# Designing a minibinder for a Burkholderia LprI-like protein

A helical surface crowded with charged side chains is awkward to bind. Water already solvates those charges well, so a binder has to replace the interactions it displaces while finding nonpolar surface to rest against. This site, on a lysozyme inhibitor LprI-like N-terminal domain-containing protein from Burkholderia, posed that problem with its mix of acidic, basic and aromatic residues.

Target sequence: MRHAPRFLAVAALAIGHTTTFAAVDCEQHGPTMSNVWICILDQNNQAVERAYRSLEHKLKQRNPDAASALAKSQASWTRFADDTCDYVKAANPQQMIPEDARMSCWVDFSQARVRILKKWEAQLDAPQPAQN

Starting minibinder, 84 residues: MSLSWVKNLSEEQARRLFSIMEEVLEEFDEIIDSGEVSPKEAEKILEILMIILRIGLYFPEDERVKKIVERRREVFRKFMEFLQ

Structure prediction before any mutation:
């Protein structure tokens, strides 16, 4: 029995008229603005998750307390970004498709998060002369 | 689509959500294997996969969620290859 209502229930939560394709080649297969946004969002979500996991993995081996603090920071960032982008959509009711404002906001936050996570990882890998 | 409601879930509600996400991922894998994915279904699958990953960002320390995100990545890769 593969026509379970569970698929429809989750689909209702995800509601969208979005079209296909999200991958490394979003530009190659993004024929509409909705498709481009879904692909960009997914790539940015993957980038955040990968950057977080890479840093987390190194920290768990070296400094488990820092790994725990990083996890709390990641959860807090996710909540803050979502709440902030809800505000951004609400603040832009007339000048653009309102959902585009939210999506652009999320992309901006995600890209900034990736940059800082990668910076923190690079600091772990860099030769450190001495710590005070 | 706003996912800010995820932060307000009780532990019991989160467990139910994780179970749904797990079941949906297996259903999608089977649908992809069937080779019979309508354009409308494909659109919904992509959006739901994106949402599952965003929900996962709320629970970075949860070992069950880490496995869900890994499984989601596998299903997503398989689905992208199917669409080509």

All structures and binding changes here came from a prediction model, and none was measured. Each mutant was made from the best design so far and compared with it. Residues belong to the binder unless identified as the target's.

Mutant 1. F28W+E30W against the starting design gave a large predicted advantage to the start. In helix 2, F28 had rested against target F7, while E30 had no steady partner. With two bulky tryptophans there, the model could not place the binder reliably, and neither mutation could be blamed alone.

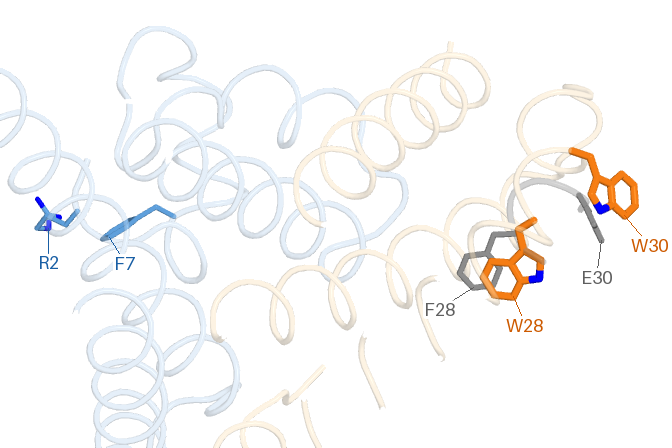
F28W+E30W near target R2 and F7, with old side chains in gray, new ones in orange and target residues in blue. Each close-up shows one of several predicted models, with close polar atoms joined by dashes; the text follows the consensus of the predictions, so the two can differ.

Mutant 2. The model said S2Y+Y58D greatly weakened the interface. S2, in the N-terminal loop, had hydrogen-bonded to target D86. Y58, in helix 3, had lain against target T78 and R79 and hydrogen-bonded to target D82. No dependable pose emerged, perhaps partly because aspartate would bring a negative charge up to that acidic partner.

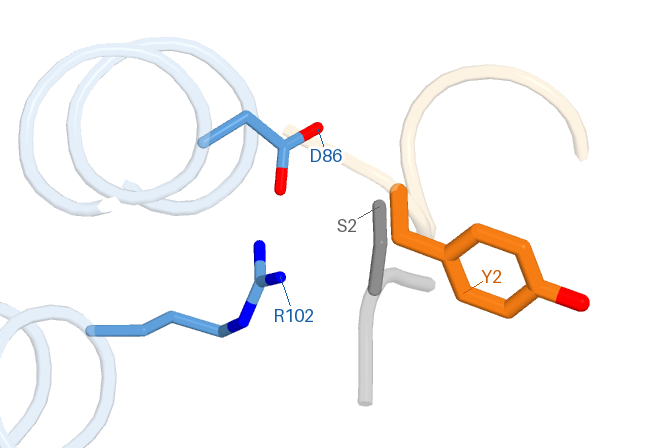
S2Y laid onto the earlier design's pose, beside target D86 and R102.

Mutant 3. M1V made predicted binding weaker. Valine kept the first residue's backbone hydrogen bond to target E99, but the binder shifted. L46 reached target N35, and M80 and Q84 reached target H29, while L53 left target E49. These contacts did not clearly explain the decline.

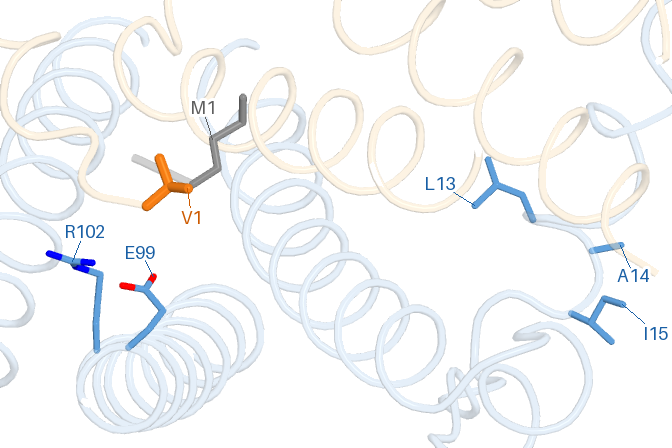
M1V with target L13, A14, I15, E99 and R102.

Mutant 4. Predicted binding after L46A+E61P was far worse than that of the start. L46, in helix 3, had only grazed target A22, whereas loop residue E61 had hydrogen-bonded to target S68 and touched target A71. The mutant's placement was uncertain. Proline restricts the backbone and may have distorted the turn between helices 3 and 4.

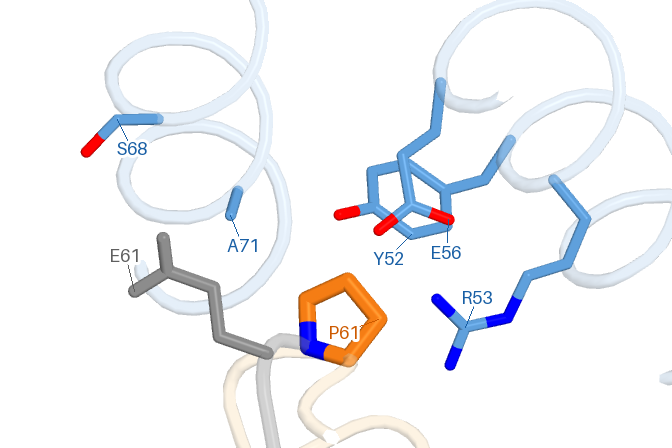
E61P laid onto the earlier pose, near target Y52, R53, E56, S68 and A71.

Mutant 5. V69M left the start with a large computed advantage. V69, in helix 4, had sat against target E49, and this mutation alone cost the model its confidence in the pose. The spot may have suited a compact side chain better than long, flexible methionine.

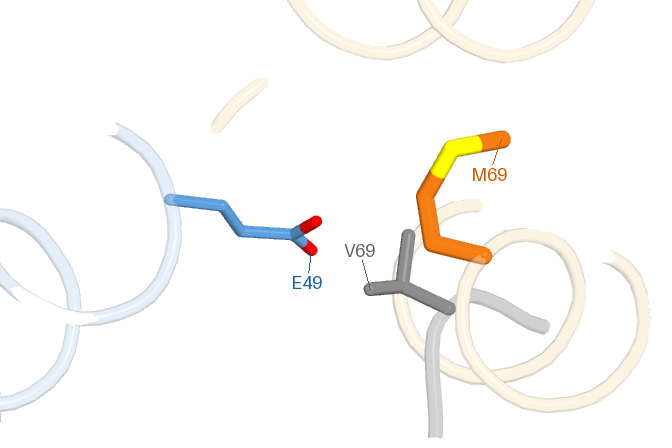
V69M beside target E49.

Mutant 6. According to the model, E47S+F76L weakened the interface. E47 in helix 3 and F76 in helix 4 had made only glancing contacts, and their replacements settled against target T18 and T20, respectively. Other contacts formed too, but M1 and S4 lost their hydrogen bonds to target E99 and D86, which may have outweighed the gains.

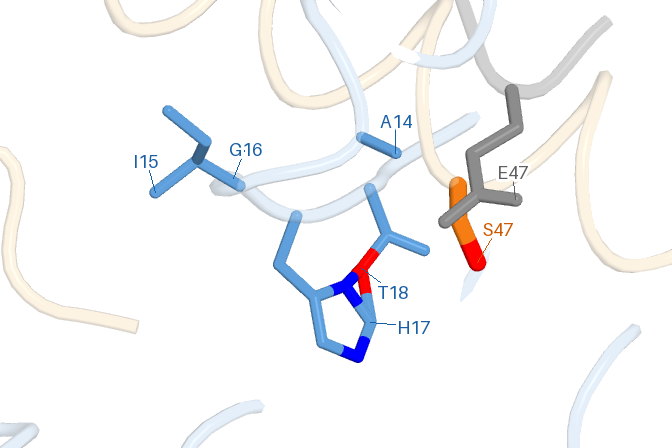
E47S alongside target residues A14 through T18.

Mutant 7. K66R came out weaker in the prediction. K66, in helix 4, had formed a salt bridge with target E56, close to the positive target residues R53 and K60. Arginine stayed against target R53 but lost the bridge, and the shifted pose separated S4 from target D86. Keeping the charge did not preserve the geometry.

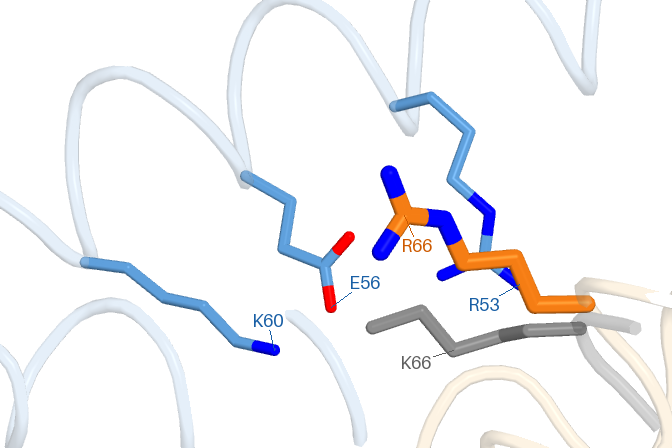
K66R among target R53, E56 and K60.

Mutant 8. Modelled binding after Y58L was worse, and no reliable pose was found. Leucine is hydrophobic but lacks both the flat ring that had covered target T78 and R79 and the hydroxyl suited to target D82. Either feature could have mattered.

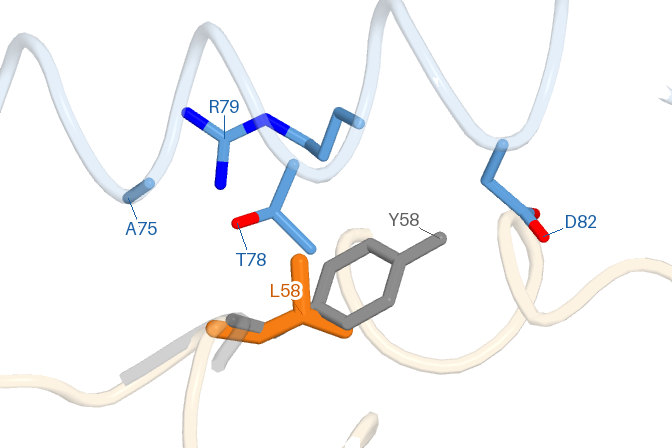
Y58L with target A75, T78, R79 and D82.

Mutant 9. With M50R, the predicted advantage went heavily to the start. M50, in helix 3, had nestled against target L41 and D42. Arginine might seem a natural partner for that aspartate, yet the model found no convincing placement, suggesting that nonpolar packing counted for more here than a possible salt bridge.

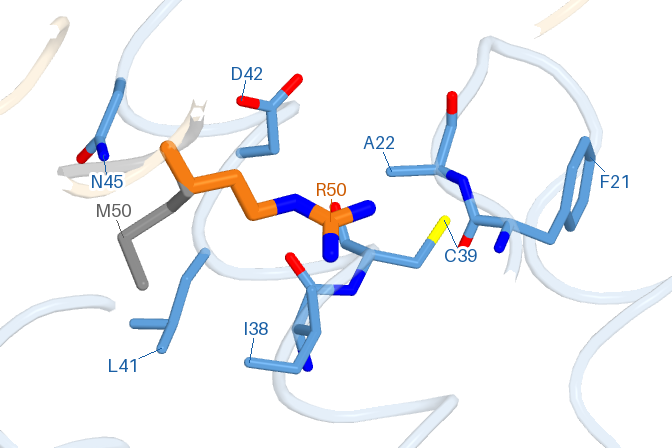
M50R laid onto the earlier pose, near target I38, L41, D42 and N45.

Mutant 10. The model said L46Y+V69Y sharply weakened the interface. A light touch on target A22 and the valine's contact with target E49 gave way to an unresolved pose. Crowding at position 69 would agree with V69M, although L46Y could also have contributed.

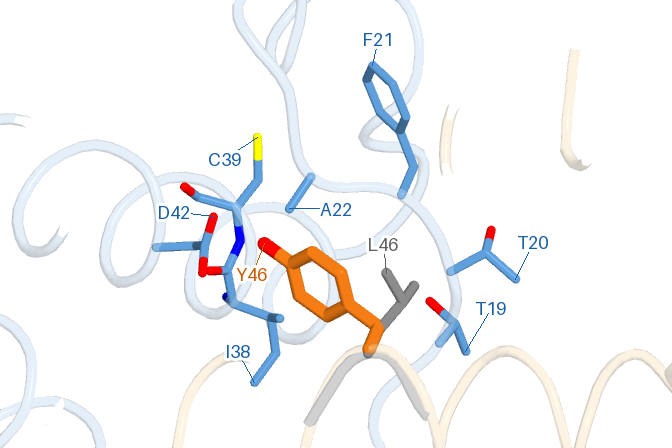
L46Y laid onto the earlier pose, near target A22, I38, C39 and D42.

Mutant 11. Y58F+R72V was predicted to be much weaker, with no trustworthy pose. Phenylalanine kept the ring but could not hydrogen-bond to target D82, and valine could not replace the salt bridge from R72, in helix 4, to target D42. Leaving both carboxylates without these partners was a plausible cause.

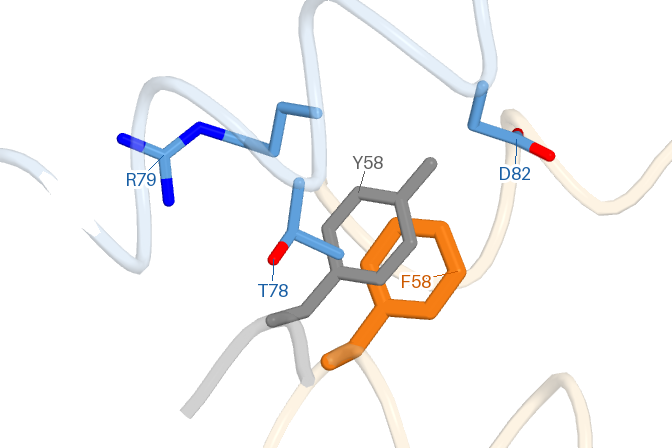
Y58F beside target T78, R79 and D82.

Mutant 12. Computed binding after L57T+R73N was far worse. L57, in helix 3, had fitted against target E49, T78 and W106, while R73, in helix 4, had paired with the charge of target E49. The shorter polar replacements gave up both nonpolar surface and charge, which may explain why the binder could not be placed with confidence.

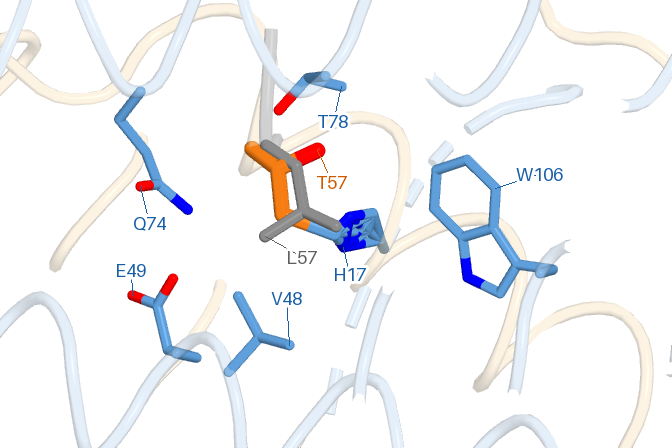
L57T with target V48, E49, Q74, T78 and W106.

Mutant 13. E27Y+M80W against the start was roughly a predicted tie. Y27, in helix 2, found no steady partner. In helix 4, M80 had only brushed target A23, whereas tryptophan spread over target V24, C26, N35 and C39. The binder shifted, however, and S4, L53 and L57 lost contact with target D86, E49 and W106, respectively. Gains and losses apparently cancelled, and the start was retained.

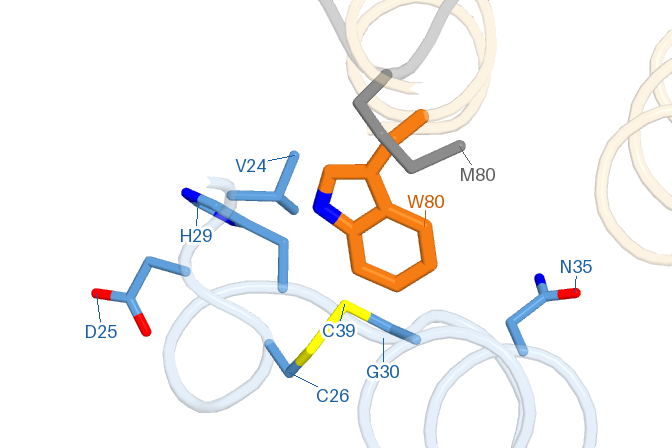
M80W near target V24, C26, N35 and C39, with the old binder laid onto the new pose.

Mutant 14. In the model, M50N+E61Y severely weakened the interface and left the pose in doubt. Asparagine put a short polar group where methionine had met target L41 and D42, and tyrosine replaced the glutamate bonded to target S68. The result echoed M50R without isolating either mutation.

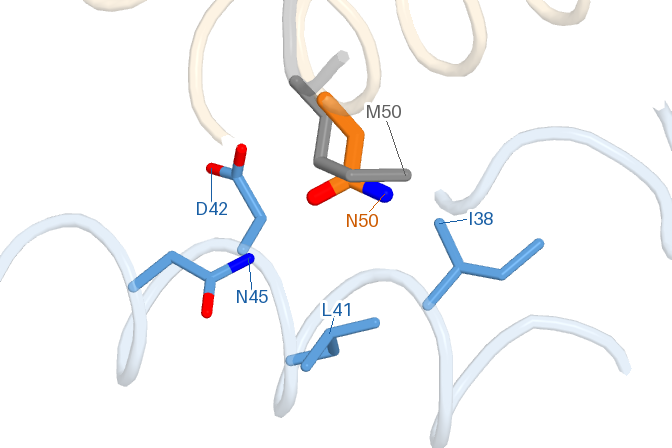
M50N with target I38, L41, D42 and N45.

Mutant 15. L57M made predicted binding stronger. Methionine kept the backbone hydrogen bond to target T78 and the contact with target W106, while exchanging target E49 for target V48 and W77. Its unbranched chain probably reached this hydrophobic pocket better than leucine or threonine could. As the pose adjusted, E43 met target N35 and M80 met target C39. This mutant became the best design so far.

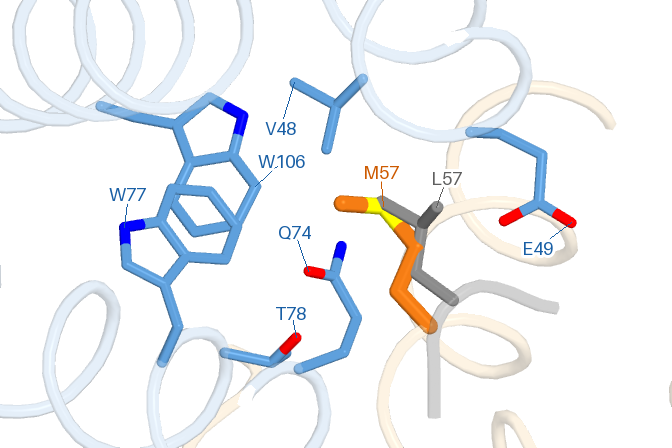
L57M among target V48, E49, W77, T78 and W106.

Mutant 16. Predicted binding after L46Y+L83M was far worse than that of the L57M design. L46 had skimmed target I38, whereas tyrosine pressed against target I38, C39 and D42. In helix 4, position 83 lost its faint contact with target N35, and M80 left target C39. The larger ring may have pushed the binder into a poorer fit, though its effect was not isolated.

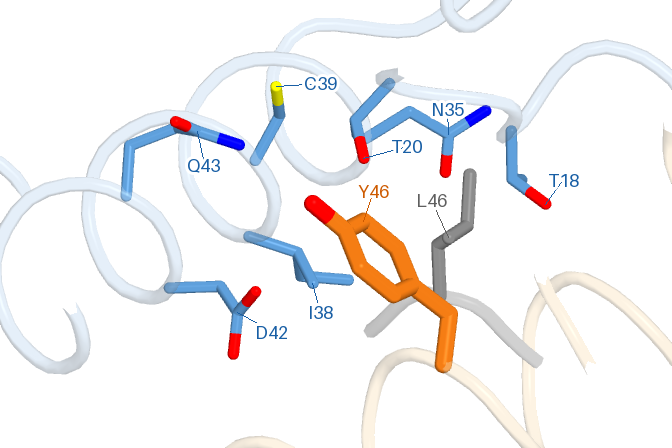
L46Y near target N35, I38, C39 and D42.

Mutant 17. E47S+F76L, now added to L57M, gave the predicted advantage to the mutant. In this background E47 had leaned on target I38 and F76 on target D42, and both smaller replacements loosened those contacts. The binder shifted, bringing F28, K44 and I45 against target F7. The same pair had hurt in mutant 6, so its value depended on L57M, perhaps through the altered pose. Both mutations were carried forward.

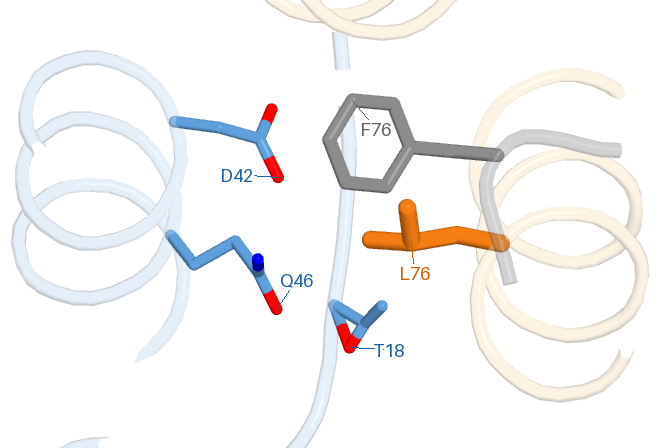
F76L with target T18, D42 and Q46.

Mutant 18. The model said L3F+K7G strengthened the interface. Loop position 3 only grazed target D82 before and after. K7, in helix 1, had touched target R79 and formed a salt bridge with target D83, whereas glycine made a backbone hydrogen bond to target R79. Removing a positive side chain beside that arginine may have helped, but contacts were also lost elsewhere and the cause remained unclear. Both mutations were kept.

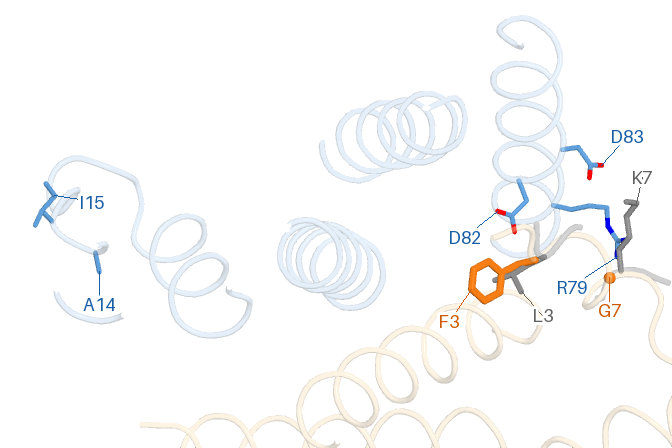
L3F+K7G near target R79, D82 and D83.

Mutant 19. M1R+R54W was computed to be much weaker than the best design so far. R1 lost the backbone hydrogen bond to target E99 and only brushed target H17 and R102. In helix 3, W54 kept contact with target W106 and added target L41, but gave up the salt bridge to target D82. The extra packing apparently could not repay the lost polar interactions, and the pair was dropped.

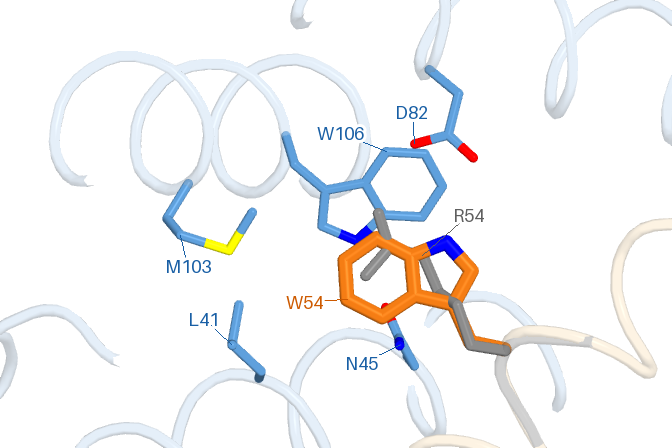
R54W near target L41, D82 and W106, with the old binder laid onto the new pose.

The best design overall carried L3F+K7G+E47S+L57M+F76L. Its predicted binding ranked far above that of the start, and its interface was modelled with confidence.

Final sequence: MSFSWVGNLSEEQARRLFSIMEEVLEEFDEIIDSGEVSPKEAEKILSILMIILRIGMYFPEDERVKKIVERRREVLRKFMEFLQ

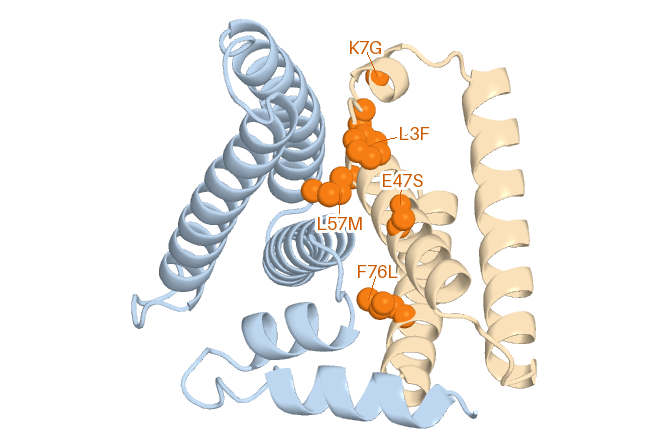
The final complex, with the target in pale blue, the binder in pale orange and side chains that differ from the start as orange spheres.

Against this target, the predictions favored an interface built on helix 3, with nonpolar M50 and L53 lying along target L41 to E49 and a flexible methionine at 57 reaching target V48, W77 and W106. L57M was the only gain traced to a single mutation. Around that core, the target's acids had polar partners: R54 and Y58 for target D82, R72 for target D42, S2 and S4 for target D86, and the M1 backbone for target E99. Near the turn after helix 3, P60 lay against target Y52, E61 bonded to target S68, and E63 paired with target K60.

The predictions also preferred methionine at 1, lysine at 66 and compact valine at 69. L3F+K7G helped as a pair, and the smaller residues at 47 and 76 helped only once M57 was present. The model disfavored charge at 50, loss of tyrosine at 58 and extra bulk at 69, along with double mutants that put tyrosine at 46 or removed arginines facing the target's acids. A larger side chain that touched more of the target was not enough to improve predicted binding.